The target is a CBS domain protein from Pseudomonadota.

Target sequence: MISVDEIMSSTVYTLTPGNCVLEARLLMNEKRIRHIPIIEDARLVGLVSQRDVLAASDSSLHELSERSRLQLEQEHKLREIMSTEVATIDYRDSLKSAALRMRKYRYGCLPVLQSGKLVGIVTDTDFVGIAVHLIEQLEEADSETWGDDFESDNNSLPGTEANIDSVV

Starting binder sequence: HPGPYVVIKVEFPYDNIVTVWQIPPENVEERLPEIKRHVKSLKKLGAKVKVEVSPLAIPVDFEDNKEEAEEVKEELKKYL

Here is the predicted structure of the unmutated complex.
């Protein structure tokens, strides 16, 4: 069993309800993150996604100058756009359980709590990296089994064998 | 107002949680009372405060605001 605390992000960037939309956009761009937990007095009170920020920035669908967009984004606070009913997981929950919940309810991010305190986040994009890692481990195990049997030159090496069973 | 921002970070080194504010230097005085309340509360819980100047990813003339942002940074270090 792999728990969430083994995989979750090591640094969690947060904002407050009093921060503005521009601050969220800047932080998301700088850190290349798509979700930001919203904290007040060390307590999780909300969540903002990149989609939330884009909607708040482009809601008019009118052509805006960059200056006008920046001014609007500074005037609107995150408490106005954040999700306040935030699904969370415990840091000891299994990674499988987290993935199943994210798929079933279409969550892009699950904040991770330890005794009610925010300690991490897990995102849907984290699972792409996990999948690559697991695939590489499977391929490496096959290579190690295969590689111990050779002393020949490199000219012909039949014997590629996939040890991975695909089950529907 | 594109340009470098004053960045205030409050972090718990043990927990790796970082709360961030990114403020144009000219807006710092307006925002400071609320930020100070959060900073004071978090420092009682063991958080550390860092003040930096950070460029934006948006195309801006970085040098136009840098001196002002550095001056505000040094003032904030004394205040926070």
């Amino acid at each position: 069993m792999i728990s969430v605390d083994e995989i979750m992000s090591s640094t969690v960037y947060t904002l407050t309800p009093g921060n503005c939309v521009l601050e969220a956009r800047l932080l998301m761009n700088e850190k290349r993150i798509r979700h930001i937990p919203i904290i007040e007095d060390a307590r999780l009170v909300g969540l903002v996604s990149q989609r939330d920020v884009l909607a708040a920035s482009d809601s008019s669908l009118h052509e805006l100058s960059e200056r006008s967009r920046l001014q609007l984004e500074q005037e609107h606070k995150l408490r106005e756009i954040m999700s306040t009913e935030v699904a969370t997981i415990d840091y000891r929950d299994s990674l499988k359980s987290a993935a199943l919940r994210m798929r079933k309810y279409r969550y892009g991010c699950l904040p991770v709590l330890q005794s009610g305190k925010l300690v991490g986040i897990v995102t849907d994009t984290d699972f792409v990296g996990i999948a690559v890692h697991l695939i590489e481990q499977l391929e490496e195990a096959d290579s190690e089994t295969w590689g111990d049997d050779f002393e020949s030159d490199n000219n012909s090496l039949p014997g590629t064998e996939a040890n991975i069973d695909s089950v529907v | 107002h594109p340009g470098p921002y004053v960045v205030i970070k409050v972090e718990f080194p043990y927990d790796n949680i970082v709360t961030v504010w990114q403020i144009p230097p000219e807006n710092v005085e307006e925002r400071l009372p609320e930020i100070k309340r959060h900073v004071k509360s978090l420092k009682k819980l063991g958080a550390k405060v860092k003040v930096e100047v950070s460029p934006l990813a948006i195309p801006v003339d970085f040098e136009d605001n840098k001196e002002e942002a550095e001056e505000v940074k040094e003032e904030l270090k004394k205040y926070l």

The structures and binding effects described here may be plausible, but all are computed rather than measured.

## Round 1: Pro2, Asn16 and Leu56

The binder gets lysine in place of Pro2, proline in place of Asn16 and phenylalanine in place of Leu56. On the target, Pro2 grazes Leu70, Asn16 hydrogen-bonds to the backbone of Ser10 and Val12, and Leu56 rests against Leu26. Do these mutations strengthen, weaken or preserve predicted binding?

Result: They weaken it greatly, and no reliable pose emerges. Proline lacks a backbone NH and may disrupt the pairing with target Val12, though any of the three could be responsible.

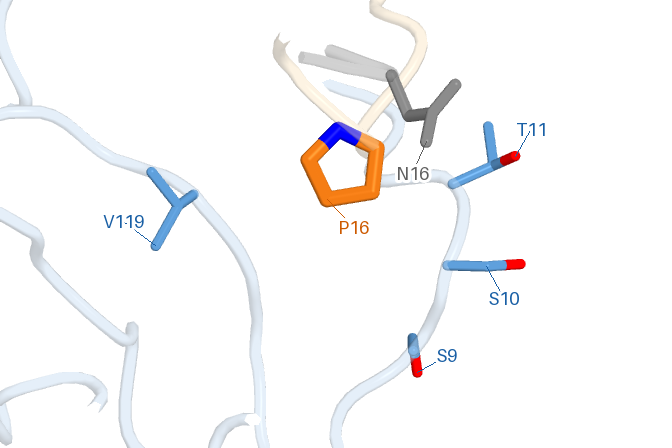
Proline in place of Asn16, overlaid on the earlier pose near target Ser9, Ser10, Thr11 and Val119, with the old side chain gray, the new one orange and target residues blue. Dashes in these pictures mark polar contacts in a single prediction; some don't hold up in repeat predictions, and the text doesn't count them.

## Round 2: Ile17

Ile17, on the binder's second strand, nestles against target Val12, Leu118 and Val119. With tryptophan in its place, is the binder predicted to bind more tightly than the running best, still the starting design?

Result: No; predicted binding is far weaker, without a dependable pose. This hydrophobic patch probably has too little room for tryptophan's double ring.

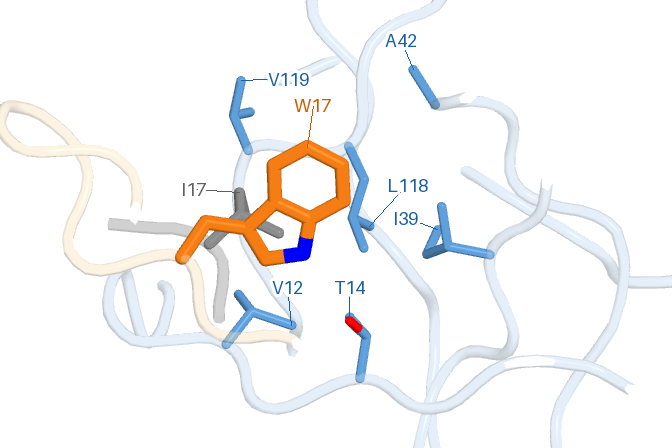
Tryptophan in place of Ile17, with target Val12, Thr14, Ile39, Ala42, Leu118 and Val119.

## Round 3: Phe62

The binder's loop residue Phe62 has no lasting contact with the target. Should a variant with glycine in its place be considered a predicted downgrade?

Result: No, an upgrade, and it becomes the running best. Gly62 makes no steady contact either, but neighboring Asp61 gains a salt bridge to target Arg67, perhaps because the loop is more flexible. Elsewhere, binder Trp21 loses a hydrogen bond to target Asn19, and binder Arg31 no longer sits near the like-charged target Lys77.

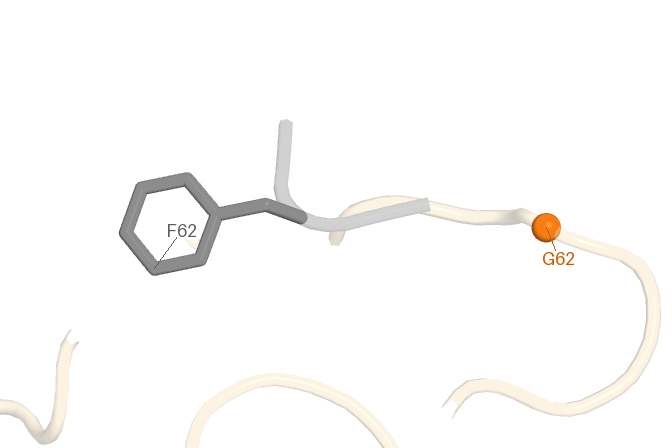
Glycine in place of Phe62, with the old binder overlaid on the new pose and no target residue near enough to draw.

## Round 4: Val20, Leu45 and Leu56

Binder Val20 makes backbone hydrogen bonds to target Thr14 and Asn19, while Leu45 and Leu56 now have no steady contacts. If the binder carried alanine in place of Val20, phenylalanine in place of Leu45 and valine in place of Leu56, would predicted binding get stronger?

Result: No, it would weaken sharply, leaving no trustworthy pose. Alanine favors strands less than valine does and might loosen the pairing, but the three effects cannot be separated.

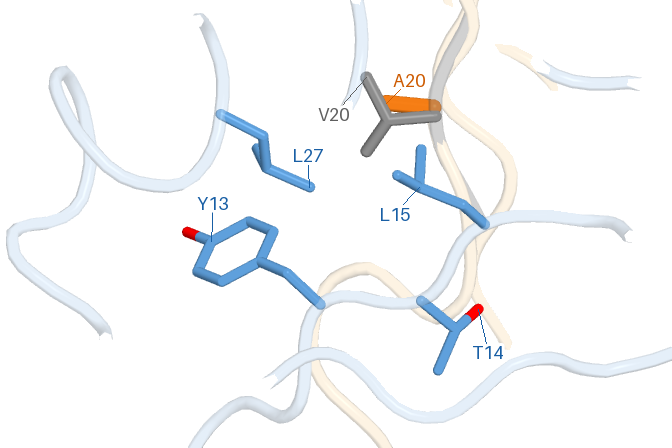
Alanine in place of Val20, overlaid on the earlier pose near target Tyr13, Thr14, Leu15 and Leu27.

## Round 5: Pro13 and Gln22

The binder takes lysine in place of Pro13, which has no regular target contact, and tyrosine in place of Gln22, which touches target Leu26 and bonds through its backbone to Glu23. Does the pair strengthen, weaken or preserve binding?

Result: Strengthens, by this estimate, and both mutations are kept. Tyr22 retains the backbone bond, lies against target Glu23, Leu26 and Leu27, and hydrogen-bonds to Glu30. A ring with a polar tip seems well suited to this partly greasy, partly charged helix, though Lys13, without steady contacts, may help indirectly. Binder Lys9 also gains a salt bridge to target Glu30 and Val20 reaches target Leu27, while Asp61's bridge is lost.

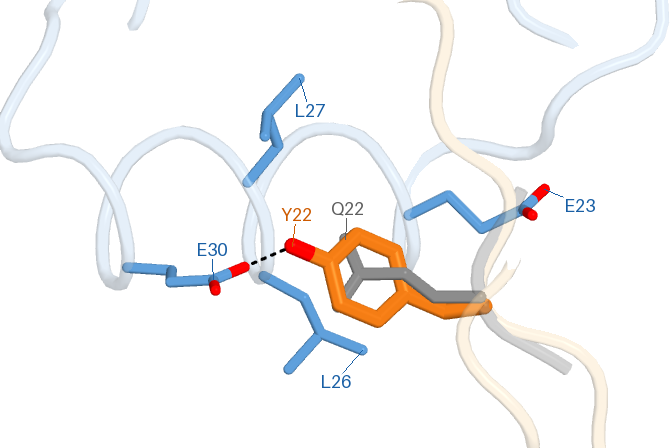
Tyrosine in place of Gln22, with target Glu23, Leu26, Leu27 and Glu30.

## Round 6: Glu11, Pro24 and Leu45

Next come threonine in place of Glu11, alanine in place of Pro24 and isoleucine in place of Leu45. On the target, Glu11 sits near the like-charged Glu30, Pro24 brushes Gln74, and Leu45 skims Asp41 and Ala42. Is this variant expected to bind more tightly than the running best?

Result: No; predicted binding is weaker. Thr11 removes the like-charge pairing and Ile45 settles against target Ala42, but binder Val18 and Val20 each lose a backbone hydrogen bond. Those losses may outweigh the gains.

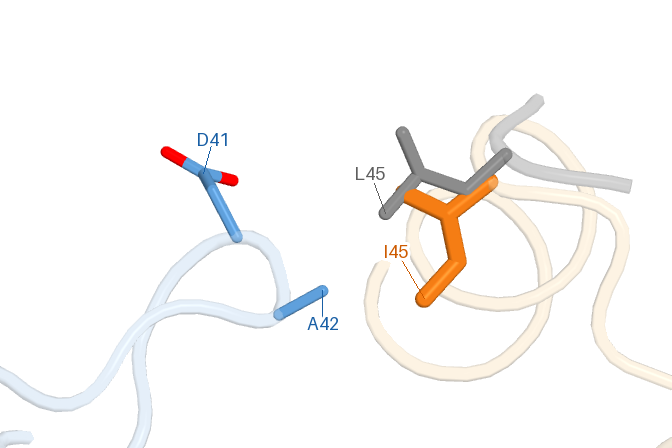
Isoleucine in place of Leu45, with target Asp41 and Ala42.

## Round 7: Lys9

Lys9, on the binder's first strand, forms a salt bridge with target Glu30 but also lies near the positive Lys31. Is tyrosine in its place a predicted downgrade?

Result: Yes, a downgrade. Tyr9 only grazes target Lys31 and gives up Glu30. The salt bridge is apparently worth more than relief from the nearby positive charge.

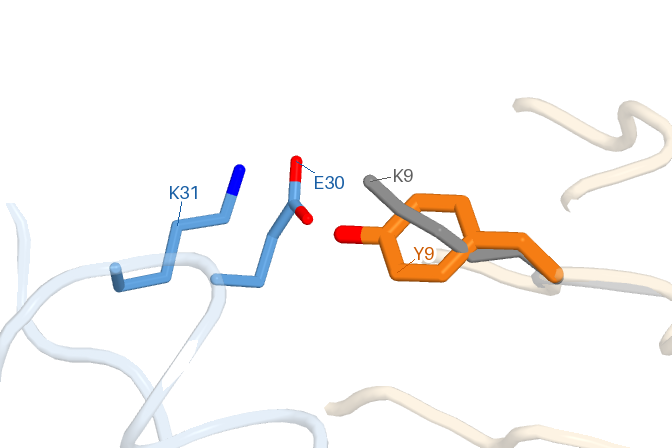
Tyrosine in place of Lys9, with target Glu30 and Lys31.

## Round 8: Tyr5, Trp21 and Leu45

These binder residues touch the target only lightly: Tyr5 at Gln74, Trp21 at Thr16, Asn19 and Glu23, and Leu45 at Asp41 and Ala42. With serine in place of Tyr5, phenylalanine in place of Trp21 and serine in place of Leu45, would predicted binding get stronger?

Result: Yes, it would, and all three join the running best. Phe21 sits against target Thr16 and Asn19, while the serines make only glancing contacts. Binder Gly3 gains a backbone hydrogen bond to target Arg67, and Pro4 meets target Leu22 and Leu70. Smaller side chains may let the surfaces settle together, though no single mutation can claim the credit.

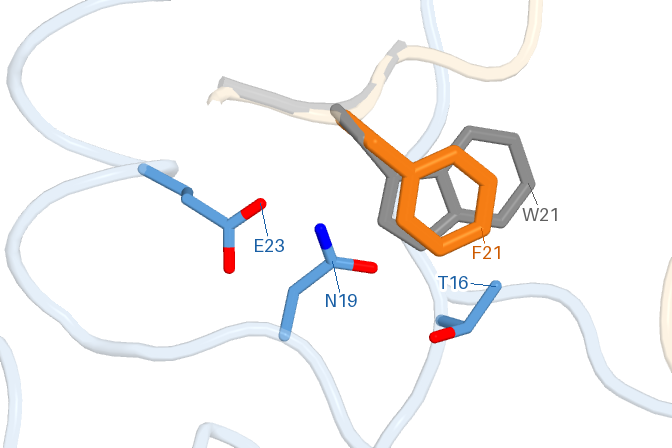
Phenylalanine in place of Trp21, with target Thr16, Asn19 and Glu23.

## Round 9: Gly3, Glu11 and Val60

Binder Gly3 bonds to target Arg67, Glu11 now forms a salt bridge with target Lys31, and Val60 leans on target Glu66, Arg67 and Leu70. What happens to binding with valine in place of Gly3, aspartate in place of Glu11 and alanine in place of Val60?

Result: It weakens, by this estimate. Val3 trades the hydrogen bond for contact with target Leu70. Asp11 and Ala60 lose their contacts, possibly because both are too short to reach.

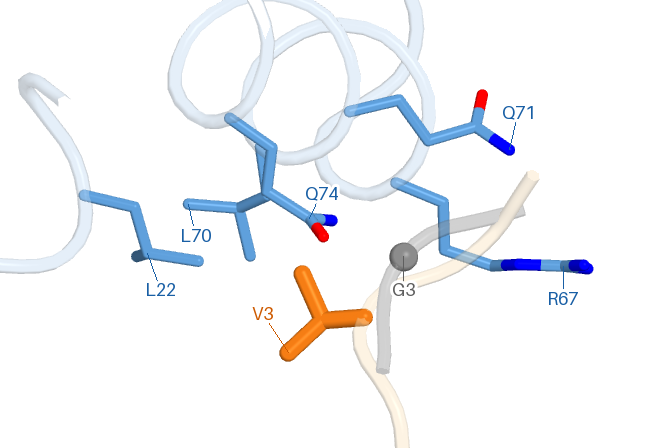
Valine in place of Gly3, with target Leu22, Arg67, Leu70, Gln71 and Gln74.

## Round 10: Glu11, Val20 and Glu34

The mutations are glutamine in place of Glu11, threonine in place of Val20 and lysine in place of Glu34. The original residues contact target Lys31, Leu27 and Gly18, respectively. Does the variant bind more tightly in the model?

Result: No; modelled binding is weaker. Neutral Gln11 cannot form the salt bridge, the more polar Thr20 keeps its backbone bonds but loses target Leu27, and Lys34 finds no steady partner. Each loss could contribute.

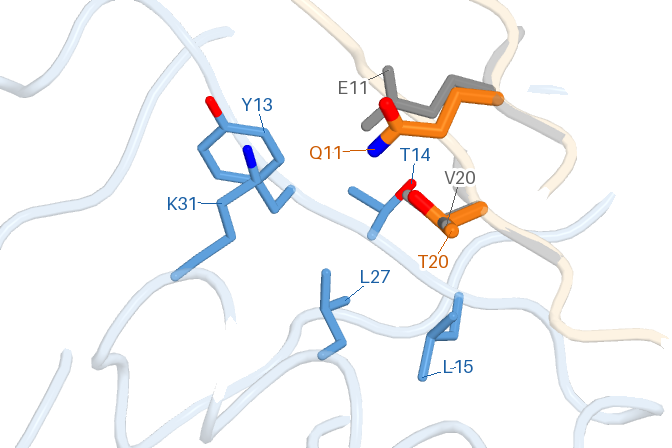
Threonine in place of Val20 and glutamine in place of Glu11, with target Tyr13, Thr14, Leu15, Leu27 and Lys31.

## Round 11: Val60

From a binder loop, Val60 presses against target Glu66, Arg67 and Leu70. Should glutamate in its place count as a predicted downgrade?

Result: Yes, a downgrade. Glu60 holds none of those contacts, and binder Gly3 and Pro4 lose contacts in the same area. A negative charge probably sits poorly between an acid and a leucine, even with an arginine nearby.

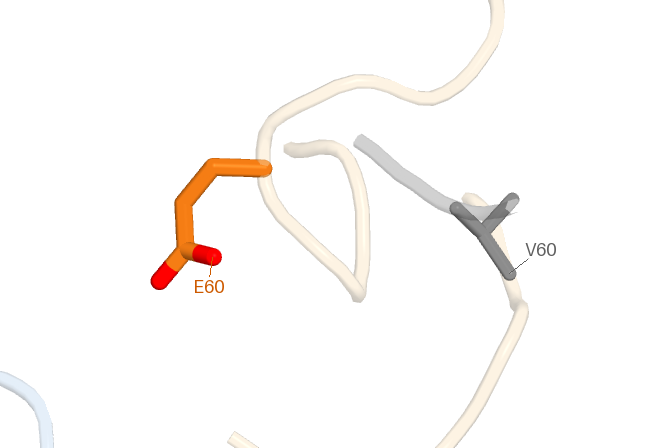
Glutamate in place of Val60, with the old binder overlaid on the new pose and no target residue near enough to draw.

## Round 12: Gly3, Arg31 and Asp61

Binder Gly3 hydrogen-bonds to target Arg67, Asp61 again forms a salt bridge with that arginine, and binder Arg31 forms another with target Glu23. Would leucine in place of Gly3, glutamate in place of Arg31 and serine in place of Asp61 make predicted binding stronger?

Result: No, it would weaken greatly. Leu3 touches target Arg67 and Leu70, but the hydrogen bond and both salt bridges disappear. Glu31 may also be repelled by target Glu23.

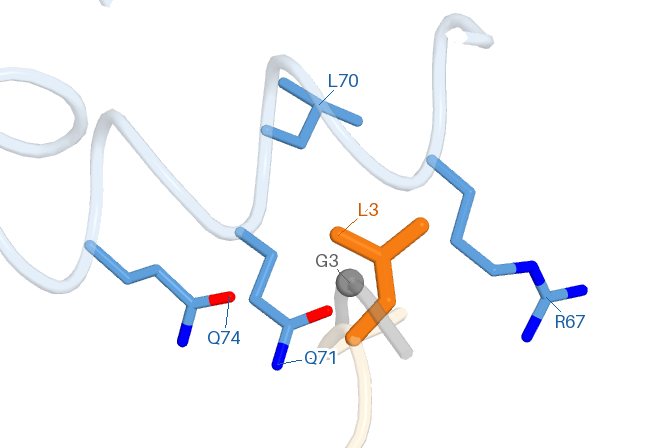
Leucine in place of Gly3, with target Arg67, Leu70, Gln71 and Gln74.

## Round 13: Val18 and Arg31

Binder Val18 pairs its backbone with target Val12 and Thr14 and rests on Tyr13, while Arg31 pairs with target Glu23. Do leucine in place of Val18 and histidine in place of Arg31 strengthen, weaken or preserve binding?

Result: They weaken it greatly, by this estimate. Leu18 keeps all of valine's contacts, whereas the shorter, mostly neutral His31 loses the salt bridge. That makes His31 the likelier cause, though it is not tested alone.

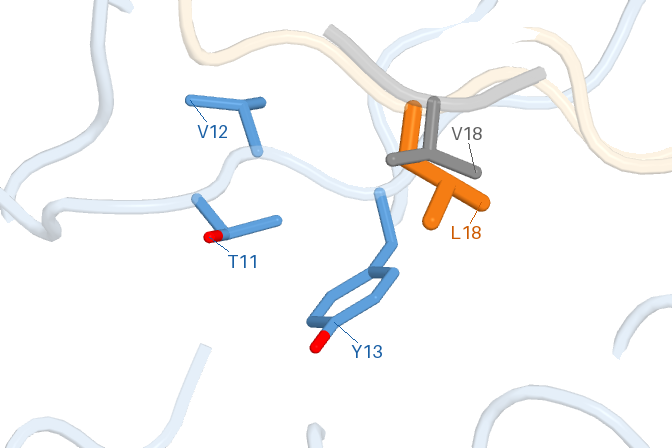
Leucine in place of Val18, with target Thr11, Val12 and Tyr13.

## Round 14: Gly3, Val20 and Leu42

This variant has aspartate in place of Gly3, alanine in place of Val20 and aspartate in place of Leu42. On the target, Gly3 bonds to Arg67, Val20 touches Leu27, and Leu42 brushes Ala42. Is tighter binding predicted?

Result: No; predicted binding is far weaker. Neither aspartate finds a steady partner, and Ala20 keeps its backbone bonds but loses target Leu27. Binder Pro4 also lets go of target Leu22, Leu70 and Gln74, suggesting that lost hydrophobic contact plays a part.

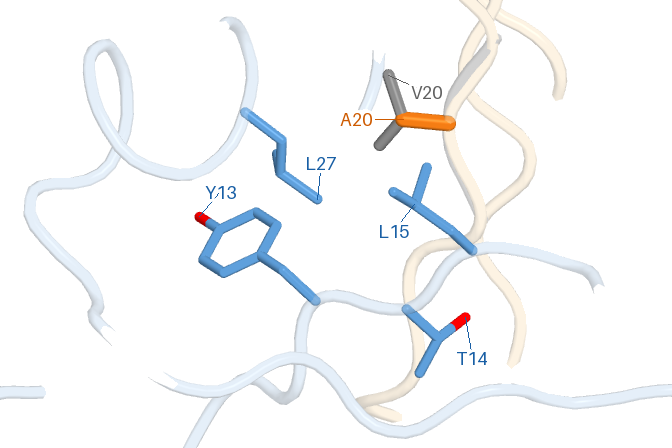
Alanine in place of Val20, with target Tyr13, Thr14, Leu15 and Leu27.

## Round 15: Arg37

Arg37, on the binder's first helix, has no consistent target contact. Is histidine in its place a predicted downgrade?

Result: No, essentially a lateral move, and the running best stays. His37 gains a hydrogen bond to target Asp41 while binder Pro4 loses contact with target Leu70, so the changes may cancel.

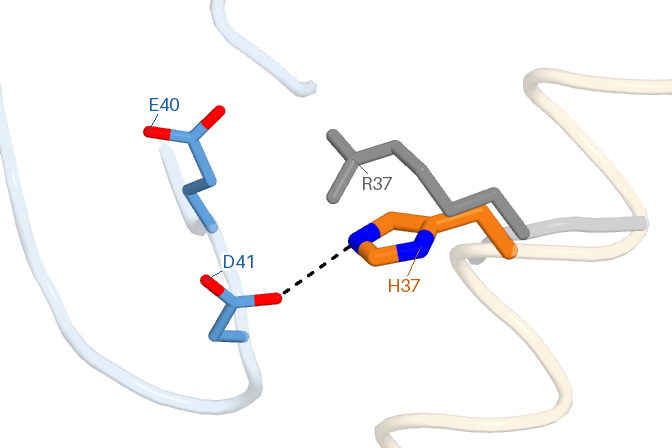
Histidine in place of Arg37, with target Glu40 and Asp41.

## Round 16: Ile17 and Tyr22

Binder Ile17 sits against target Val12, Thr14 and Leu118, and Tyr22 spans target Glu23, Leu26, Leu27 and Glu30. With asparagine in place of Ile17 and arginine in place of Tyr22, would predicted binding get stronger?

Result: No, it would weaken sharply. Asn17 swaps its packing for a hydrogen bond to the backbone of target Leu118. Arg22 still touches target Leu26 and Leu27 and forms a salt bridge with Glu30, but binder Lys9 stops packing against that glutamate. The new polar bonds seem a poor trade for the lost packing.

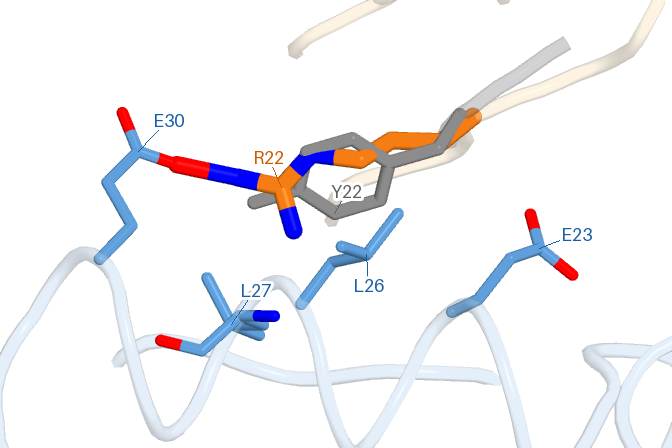
Arginine in place of Tyr22, with target Glu23, Leu26, Leu27 and Glu30.

## Round 17: Tyr22 and Arg31

Binder Tyr22 covers target Leu26 and Leu27 and bonds to Glu30, while Arg31 forms its salt bridge with target Glu23. What do serine in place of Tyr22 and histidine in place of Arg31 do to binding?

Result: They weaken it greatly, by this estimate. Little Ser22 keeps only its contacts with target Glu23, and His31 again makes no bridge. Both losses on the same target helix probably matter.

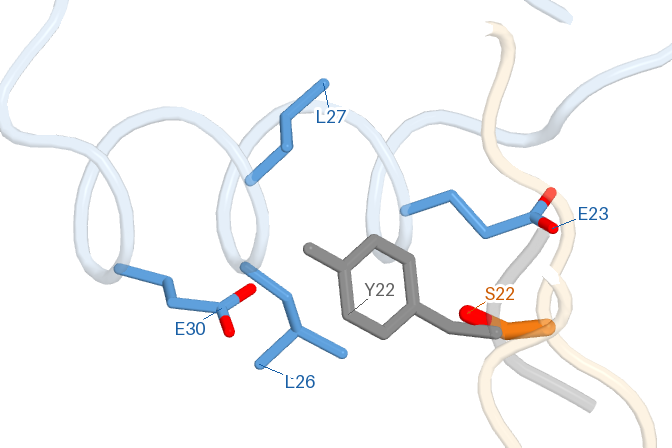
Serine in place of Tyr22, with target Glu23, Leu26, Leu27 and Glu30.

## What the predictions favor

The overall best design comes from round 8 and is predicted to bind far better than the start, with a confidently modelled interface. It carries Ser5, Lys13, Phe21, Tyr22, Ser45 and Gly62.

Final binder sequence: HPGPSVVIKVEFKYDNIVTVFYIPPENVEERLPEIKRHVKSLKKSGAKVKVEVSPLAIPVDGEDNKEEAEEVKEELKKYL

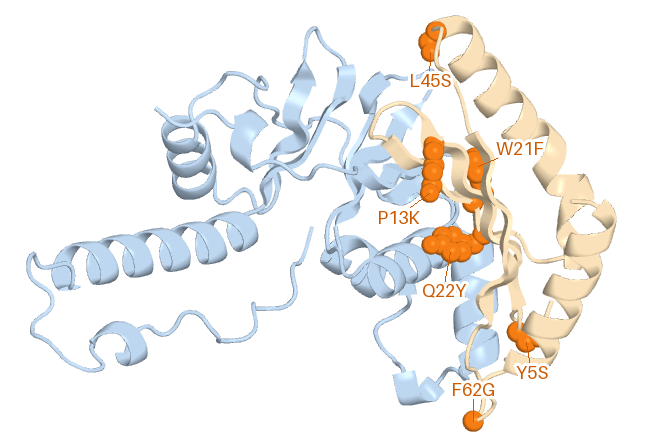
The final complex, with the target pale blue, the binder pale orange and side chains that differ from the start as orange spheres.

The predictions favor a binder whose residues 16 to 20 pair backbone to backbone with target Val12 and Thr14. Along that strand they favor a medium-sized hydrophobic residue at 17, valine at 20 against target Leu27, phenylalanine at 21, and tyrosine at 22 reaching across the target's leucines to Glu30.

Around it, they favor complementary charges: binder Lys9 with target Glu30, Glu11 with target Lys31, Arg31 with target Glu23, and Asp61 with target Arg67. Near target Leu70, they favor the compact Gly3, Pro4 and Val60, with a flexible glycine at 62.

The clearest things to avoid, each tested alone, are tryptophan at binder position 17, tyrosine in place of Lys9 and glutamate in place of Val60. Replacing Gly3, Glu11, Val20, Tyr22 or Arg31 also goes with weaker predicted binding every time, although always alongside other mutations.